User: The target is a DUF402 domain-containing protein from Micromonosporaceae: MGDVDVVFRKFDGSMHRRAFERFLGEDDWGTWLGVPVGTEVDYVSSGFRRKDEHRGVRLVPHGGWWTALFFAPTWDLEMYCDITAPATWKNRERVTLVDLDLDVTRRHDGHVELLDADEFAVHQLRYGYPAETVRQASAAAQEVTAACRAREEPFGLHYTTWLARV

The starting design is a 75-residue minibinder: ETLRELLERSRRMQRDYARFVRENDVPQEEKAELADDLFDFFKSIQMQALGDPEVREEAKEVQAEMRAKAREILQ

The predicted pose of the binder on its target:
Amino acid sequence: MGDVDVVFRKFDGSMHRRAFERFLGEDDWGTWLGVPVGTEVDYVSSGFRRKDEHRGVRLVPHGGWWTALFFAPTWDLEMYCDITAPATWKNRERVTLVDLDLDVTRRHDGHVELLDADEFAVHQLRYGYPAETVRQASAAAQEVTAACRAREEPFGLHYTTWLARV
Amino acid sequence: ETLRELLERSRRMQRDYARFVRENDVPQEEKAELADDLFDFFKSIQMQALGDPEVREEAKEVQAEMRAKAREILQ
Repeated sequence: MGDVDVVFRKFDGSMHRRAFERFLGEDDWGTWLGVPVGTEVDYVSSGFRRKDEHRGVRLVPHGGWWTALFFAPTWDLEMYCDITAPATWKNRERVTLVDLDLDVTRRHDGHVELLDADEFAVHQLRYGYPAETVRQASAAAQEVTAACRAREEPFGLHYTTWLARV
Repeated sequence: ETLRELLERSRRMQRDYARFVRENDVPQEEKAELADDLFDFFKSIQMQALGDPEVREEAKEVQAEMRAKAREILQ
């Protein structure tokens, strides 16, 4: 299986960040991508590059307004979820996700946090997010937060079967 | 650069941008670009900083300061 070009764009189409992640497979939840230790992430908008130090797996759901990265218990962070517009795929070569600013995190100890509401408010004005986009992003943030707290799939243990393959 | 050095860089950007806006007649669109630079830089280190218990509390402080400074810039 080849690498997938994972591109996060801002609402205006400019590139925010990019990484190449390993195609693992698909299931009823969506497409699973592997993120081995050493995966380079280019934060294009800030001019910063880093390598991931923790093994992870990404779920790009079918039609959802988010993408979640789940981590091995080599650090406190268990999940980092970006709220995005639904994924746009170019075959298995590239997935594009329009970043809508909000993020949800879960630590392995169970602590769940919703982040970046201030950025979301600023960007609604700056980029003119349509009302439907605001509703969907807000609803997704609330739904992901609740599902993470309740450990409802796909935010339960299912991801560990995919993570084992990374 | 260490995570602490990157957090200090965020603080410097916050101070510099806020001072620039206070000392100049900055158009609203340019204020928005400056605020976005603050958001973008912090986003680039957020995952690592919040995942590291040694720096997490400092990172949350810097993030709160950045949010307040962005609001000030956008006034």

Where do they meet?

Advisor: All structures and binding outcomes here are computed rather than measured. The binder's second and third helices lie across a site that includes the target's aromatic Phe71, Trp75 and Tyr80, its acidic Asp103 and Asp116, and a helix bearing Glu119, Val122 and Arg126.

User: Each candidate mutates the baseline, meaning the best binder so far. Does isoleucine 45 to lysine tend to improve or spoil predicted binding?

Advisor: Ile45, in helix 2, has no lasting target contact. The mutation is predicted to spoil binding badly. Lysine makes no steady contact either, and binder Leu6 loses target Phe48. The contacts explain little; the charge may unsettle the binder's own fold.

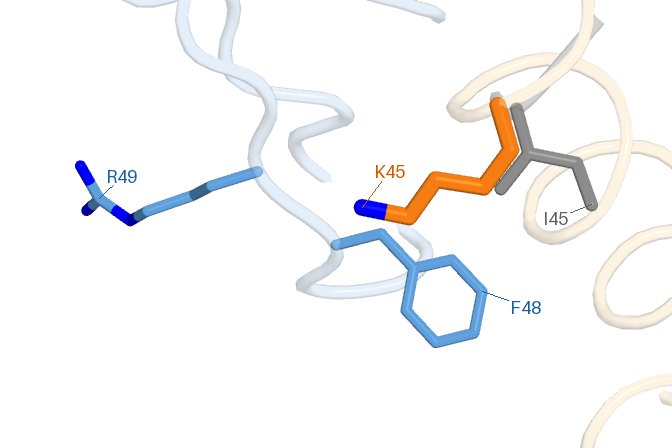
Isoleucine 45 to lysine, with the old side chain gray, the new one orange, and target Phe48 and Arg49 blue. The close-ups each come from a single predicted structure, whose polar contacts are dashed; the description keeps to bonds found in a majority of the models.

User: Would ordering aspartate 36 to glutamine be expected to give me a better binder?

Advisor: Asp36, in helix 2, hydrogen-bonds to target His123 and rests against it and Arg126. The prediction is a worse binder. Glutamine keeps those contacts, so the cost may be the missing negative charge beside the arginine.

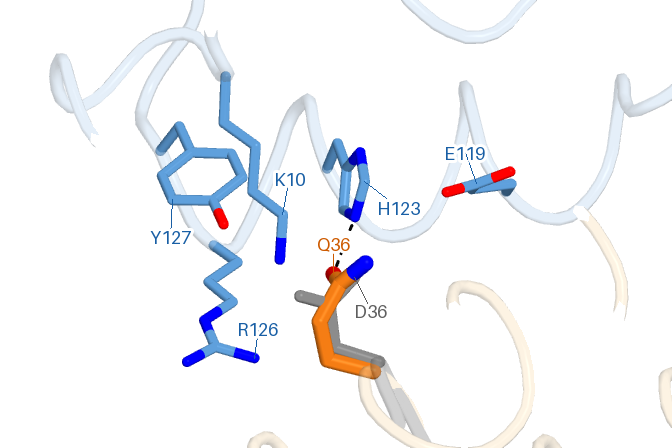
Aspartate 36 to glutamine, with target His123, Arg126 and Tyr127.

User: Which is predicted to bind more tightly, the baseline or the candidate changing aspartate 40 to histidine?

Advisor: Asp40, in helix 2, forms a salt bridge with target Lys10, touches Ser45 and sits near the like-charged Glu119. The two designs look equivalent in the predictions. Histidine leans on target Lys10 and His16, and losing the repulsion may offset losing the salt bridge.

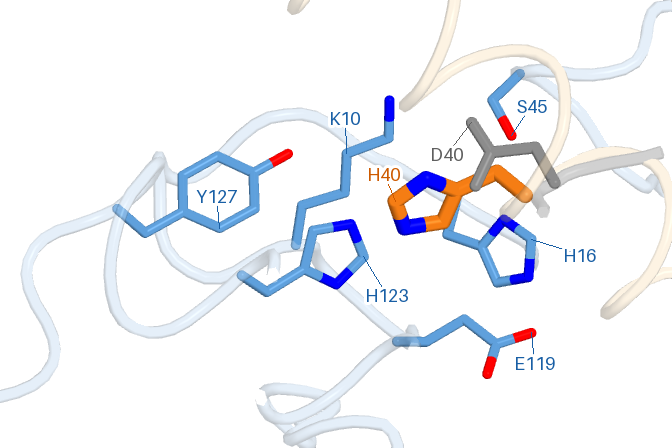
Aspartate 40 to histidine, with target Lys10, His16, Ser45 and Glu119.

User: Would glutamine 46 to histidine disrupt modelled binding?

Advisor: Gln46, in helix 2, hydrogen-bonds to target Tyr80, Asp103 and Asp116 and touches Leu115. Yes, predicted binding weakens. Histidine keeps only the Tyr80 bond, and binder Lys43 loses its links to target Asp101 and Asp116. A rigid ring probably cannot bridge the partners that glutamine's amide reaches.

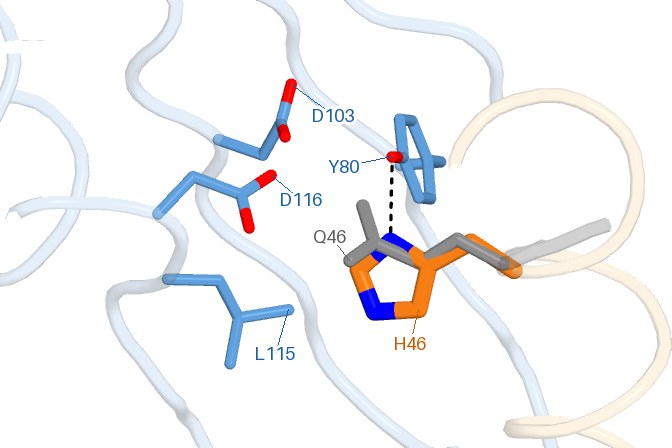
Glutamine 46 to histidine, with target Tyr80, Asp103, Leu115 and Asp116.

User: Is methionine 47 to isoleucine predicted to be affinity-enhancing, affinity-reducing or neutral?

Advisor: Met47, in helix 2, nestles among target Leu69, Phe71, Trp75 and Tyr80. The mutation is computed to be neutral. Isoleucine misses Leu69 but retains the aromatic partners, which apparently suffices.

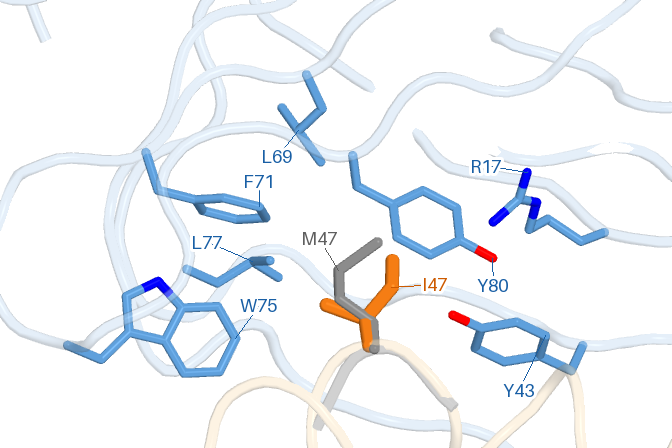
Methionine 47 to isoleucine, with target Leu69, Phe71, Trp75 and Tyr80.

User: Is alanine 32 to phenylalanine an upgrade or a downgrade?

Advisor: Ala32, in helix 2, only grazes target Arg126. This is a large predicted upgrade, and it replaces the starting design as the baseline. Phenylalanine lies against target Val122 and Arg126, probably covering nonpolar surface beyond alanine's reach. Binder Arg67 also gains a salt bridge to target Asp118.

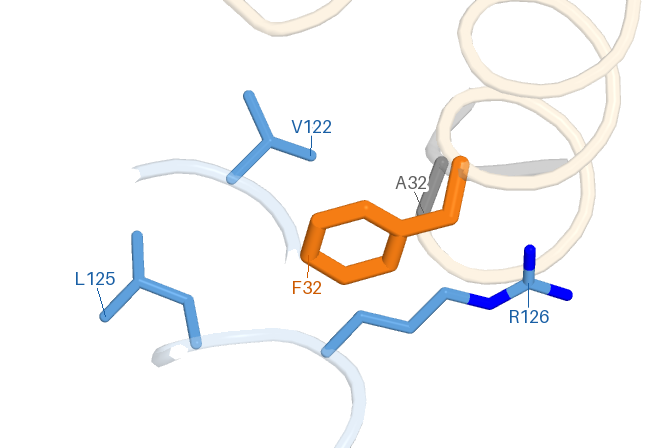
Alanine 32 to phenylalanine, with target Val122, Leu125 and Arg126.

User: Does phenylalanine 39 to proline tend to improve or spoil computed binding?

Advisor: Phe39, in helix 2, presses against target Glu119 and Val122. Proline is expected to spoil binding severely. It merely brushes Glu119, while binder Phe32 loses target Val122. Removing the ring likely leaves a gap, and proline may also distort the helix.

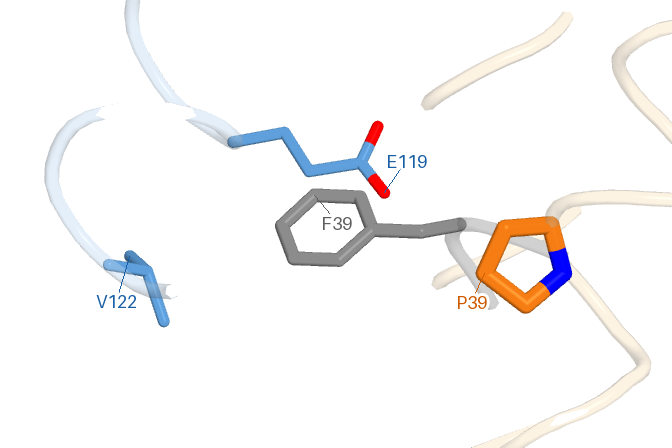
Phenylalanine 39 to proline, with target Glu119 and Val122.

User: Would ordering phenylalanine 39 to isoleucine be expected to give me a better binder?

Advisor: The baseline's ring spans target Glu119 and Val122. No, the prediction is a far worse binder. Isoleucine contacts only Glu119, suggesting that hydrophobicity without the ring's reach and shape is insufficient.

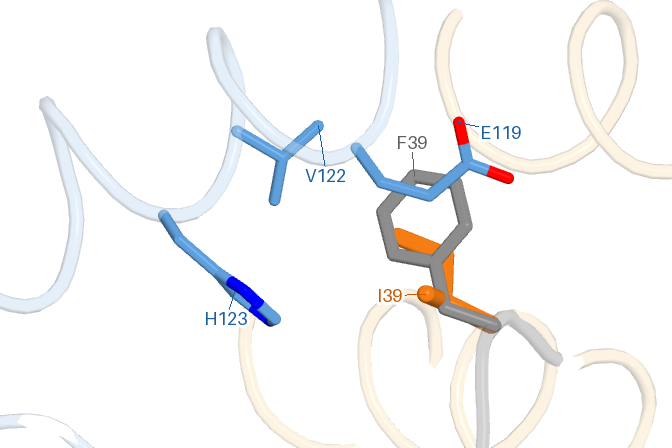
Phenylalanine 39 to isoleucine, with target Glu119, Val122 and His123.

User: Compare serine 44 to aspartate with the baseline: which is expected to bind more tightly?

Advisor: Ser44, in helix 2, sits against target Tyr43. The baseline is predicted to bind far more tightly. Aspartate adds hydrogen bonds to target His16 and Ser46 and contact with Phe48. However, binder Glu29 and Lys43 lose salt bridges to target Arg126 and Glu119 respectively, and binder Met47 loses target Trp75. Accommodating a partly buried charge may shift the whole helix.

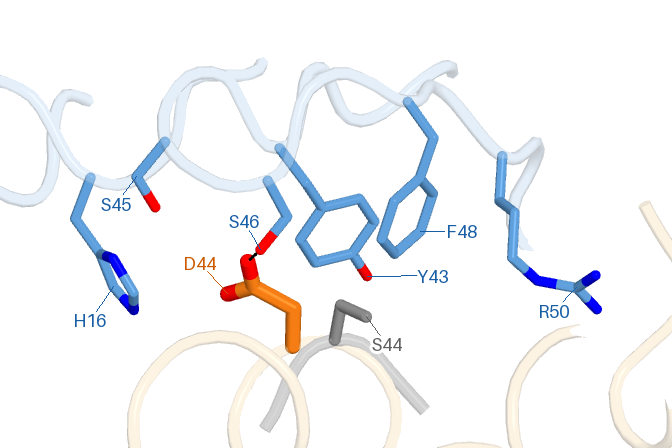
Serine 44 to aspartate, with target His16, Tyr43, Ser46 and Phe48.

User: Would phenylalanine 39 to arginine disrupt predicted binding?

Advisor: Phe39 rests on target Glu119 and Val122. Yes, modelled binding is heavily disrupted. Arginine touches Glu119 without forming a salt bridge and misses Val122, while binder Phe32 and Asp36 lose packing against the same target helix. A complementary charge seemingly cannot replace the ring's fit.

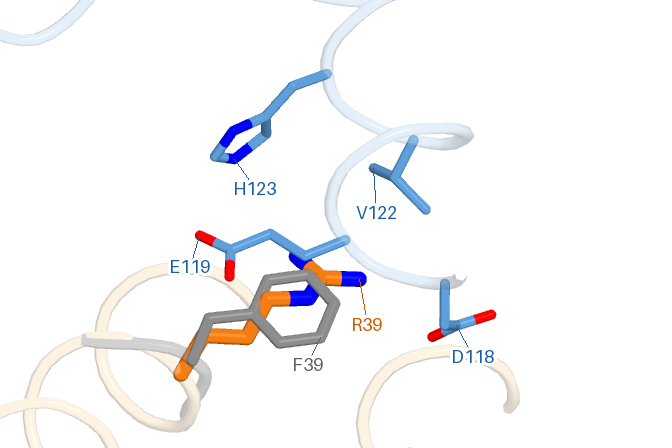
Phenylalanine 39 to arginine, with target Asp118, Glu119, Val122 and His123.

User: How would you classify methionine 47 to isoleucine on the present baseline?

Advisor: Here Met47 touches target Phe71, Trp75 and Tyr80. The predicted effect on affinity is neutral again. Isoleucine keeps the same partners, so this patch seems to accept either hydrophobic shape.

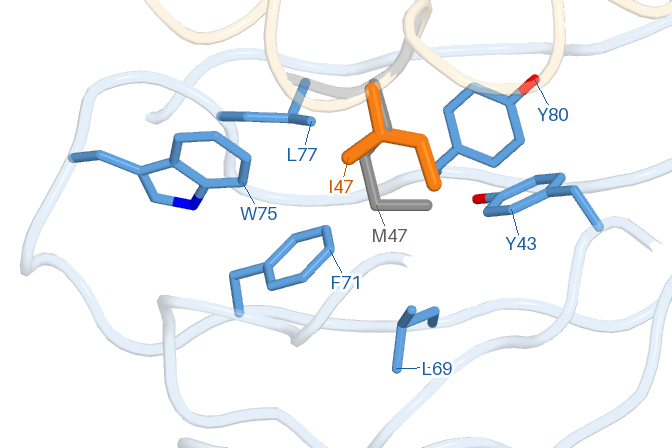
Methionine 47 to isoleucine, with target Phe71, Trp75 and Tyr80.

User: Is phenylalanine 32 to glutamine an upgrade or a downgrade?

Advisor: Phe32 covers target Val122 and Arg126. This is a large computed downgrade. Glutamine reaches only Arg126, and binder Glu29 loses its salt bridge to that residue. Alanine also misses Val122, which points to this nonpolar contact as phenylalanine's advantage.

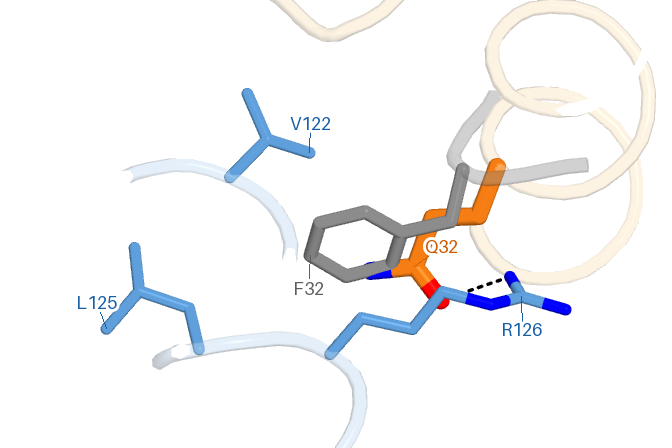
Phenylalanine 32 to glutamine, with target Val122, Leu125 and Arg126.

User: Does arginine 9 to leucine tend to improve or spoil modelled binding?

Advisor: Arg9, in helix 1, lies against target Phe48. The predictions suggest the mutation does neither. Leucine has no persistent target contact, so the arginine's contact probably contributes little.

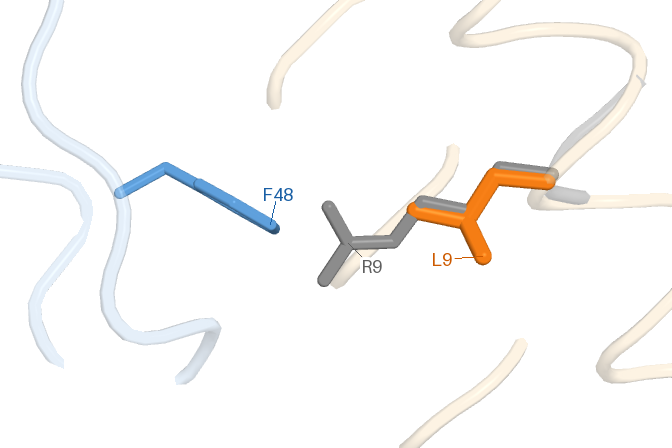
Arginine 9 to leucine, with target Phe48.

User: Going by the predictions, would ordering phenylalanine 39 to aspartate give me a better binder?

Advisor: Phe39 still contacts target Glu119 and Val122. No, a much worse binder is expected. Aspartate gives up that packing and puts a negative charge beside Glu119. Binder Phe32 and Asp36 also lose target Val122 and His123 respectively. Repulsion likely compounds the loss of the ring.

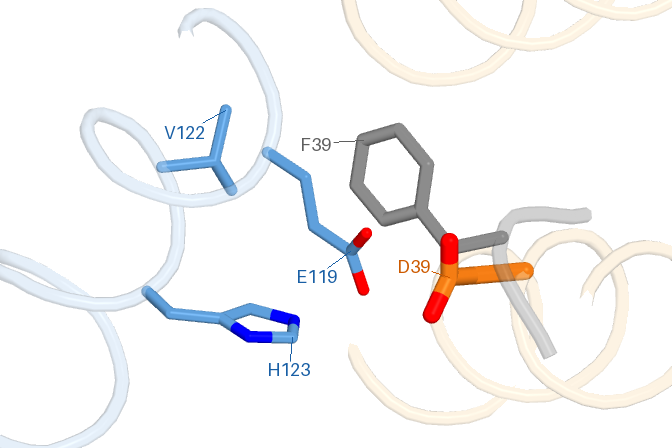
Phenylalanine 39 to aspartate, with target Glu119, Val122 and His123.

User: Compare arginine 67 to asparagine with the baseline: which is computed to bind more tightly?

Advisor: Arg67, in helix 3, touches target Asp118 and forms a salt bridge with it. The candidate is predicted to bind more tightly and becomes the baseline. Asparagine stays against Asp118, now with a hydrogen bond. The shorter side chain may fit the gap with less loss of flexibility.

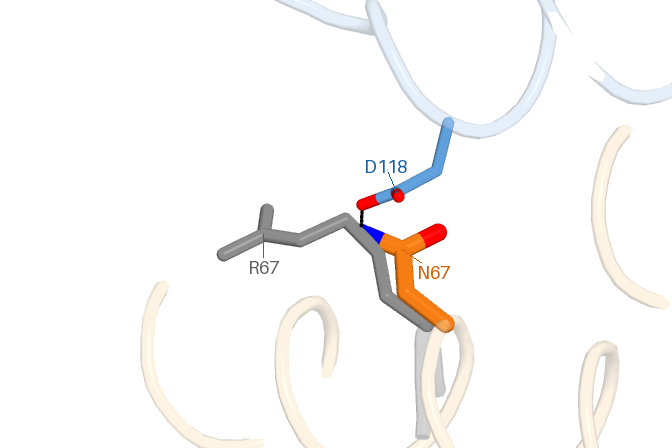
Arginine 67 to asparagine, with target Asp118.

User: Would glutamine 48 to glutamate be expected to disrupt binding?

Advisor: Gln48, in helix 2, leans on target Arg50. No, predicted binding looks undisturbed, and the baseline stays. Glutamate touches target Trp75 but approaches the target's acidic Asp52 and Glu53, so packing and repulsion may cancel.

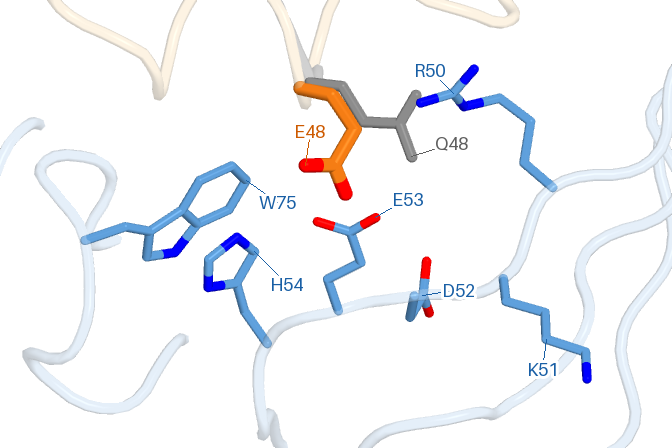
Glutamine 48 to glutamate, with target Arg50, Asp52, Glu53 and Trp75.

User: Which design ranks best overall?

Advisor: The one combining alanine 32 to phenylalanine with arginine 67 to asparagine. Its predicted binding is far better than the starting design's, and its interface is modelled with confidence.

Its sequence is: ETLRELLERSRRMQRDYARFVRENDVPQEEKFELADDLFDFFKSIQMQALGDPEVREEAKEVQAEMNAKAREILQ

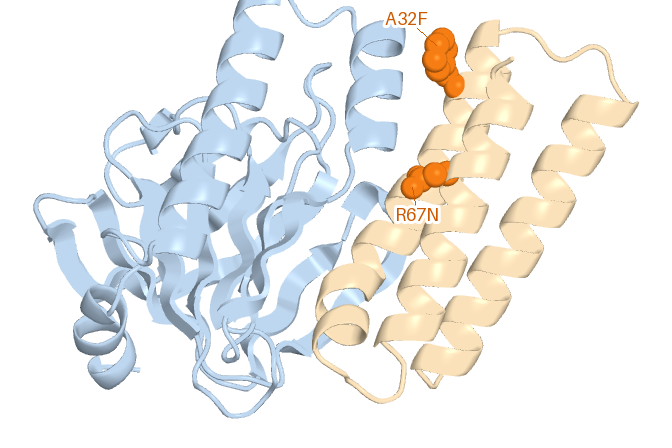
The final complex, with the target pale blue, the binder pale orange, and binder Phe32 and Asn67 as orange spheres.

User: What does this target want from a binder?

Advisor: The predictions favor phenylalanines at binder positions 32 and 39, both meeting target Val122. Among the binder's polar residues, they favor aspartate at 36 near target His123 and Arg126, glutamine at 46 bonding to target Tyr80 and Asp116, a small serine at 44, and asparagine at 67 beside target Asp118. Binder Lys43 pairs with the target's acidic cluster, though no candidate tests it. At binder position 47, either methionine or isoleucine suits the target's aromatic patch, and positions 9, 40 and 48 tolerate the mutations tried.

The predictions argue against giving up either phenylalanine ring, neutralizing position 36, or placing histidine at 46. They also disfavor aspartate at 44 despite its extra hydrogen bonds, and lysine at 45 even though that position has no steady contact with the target.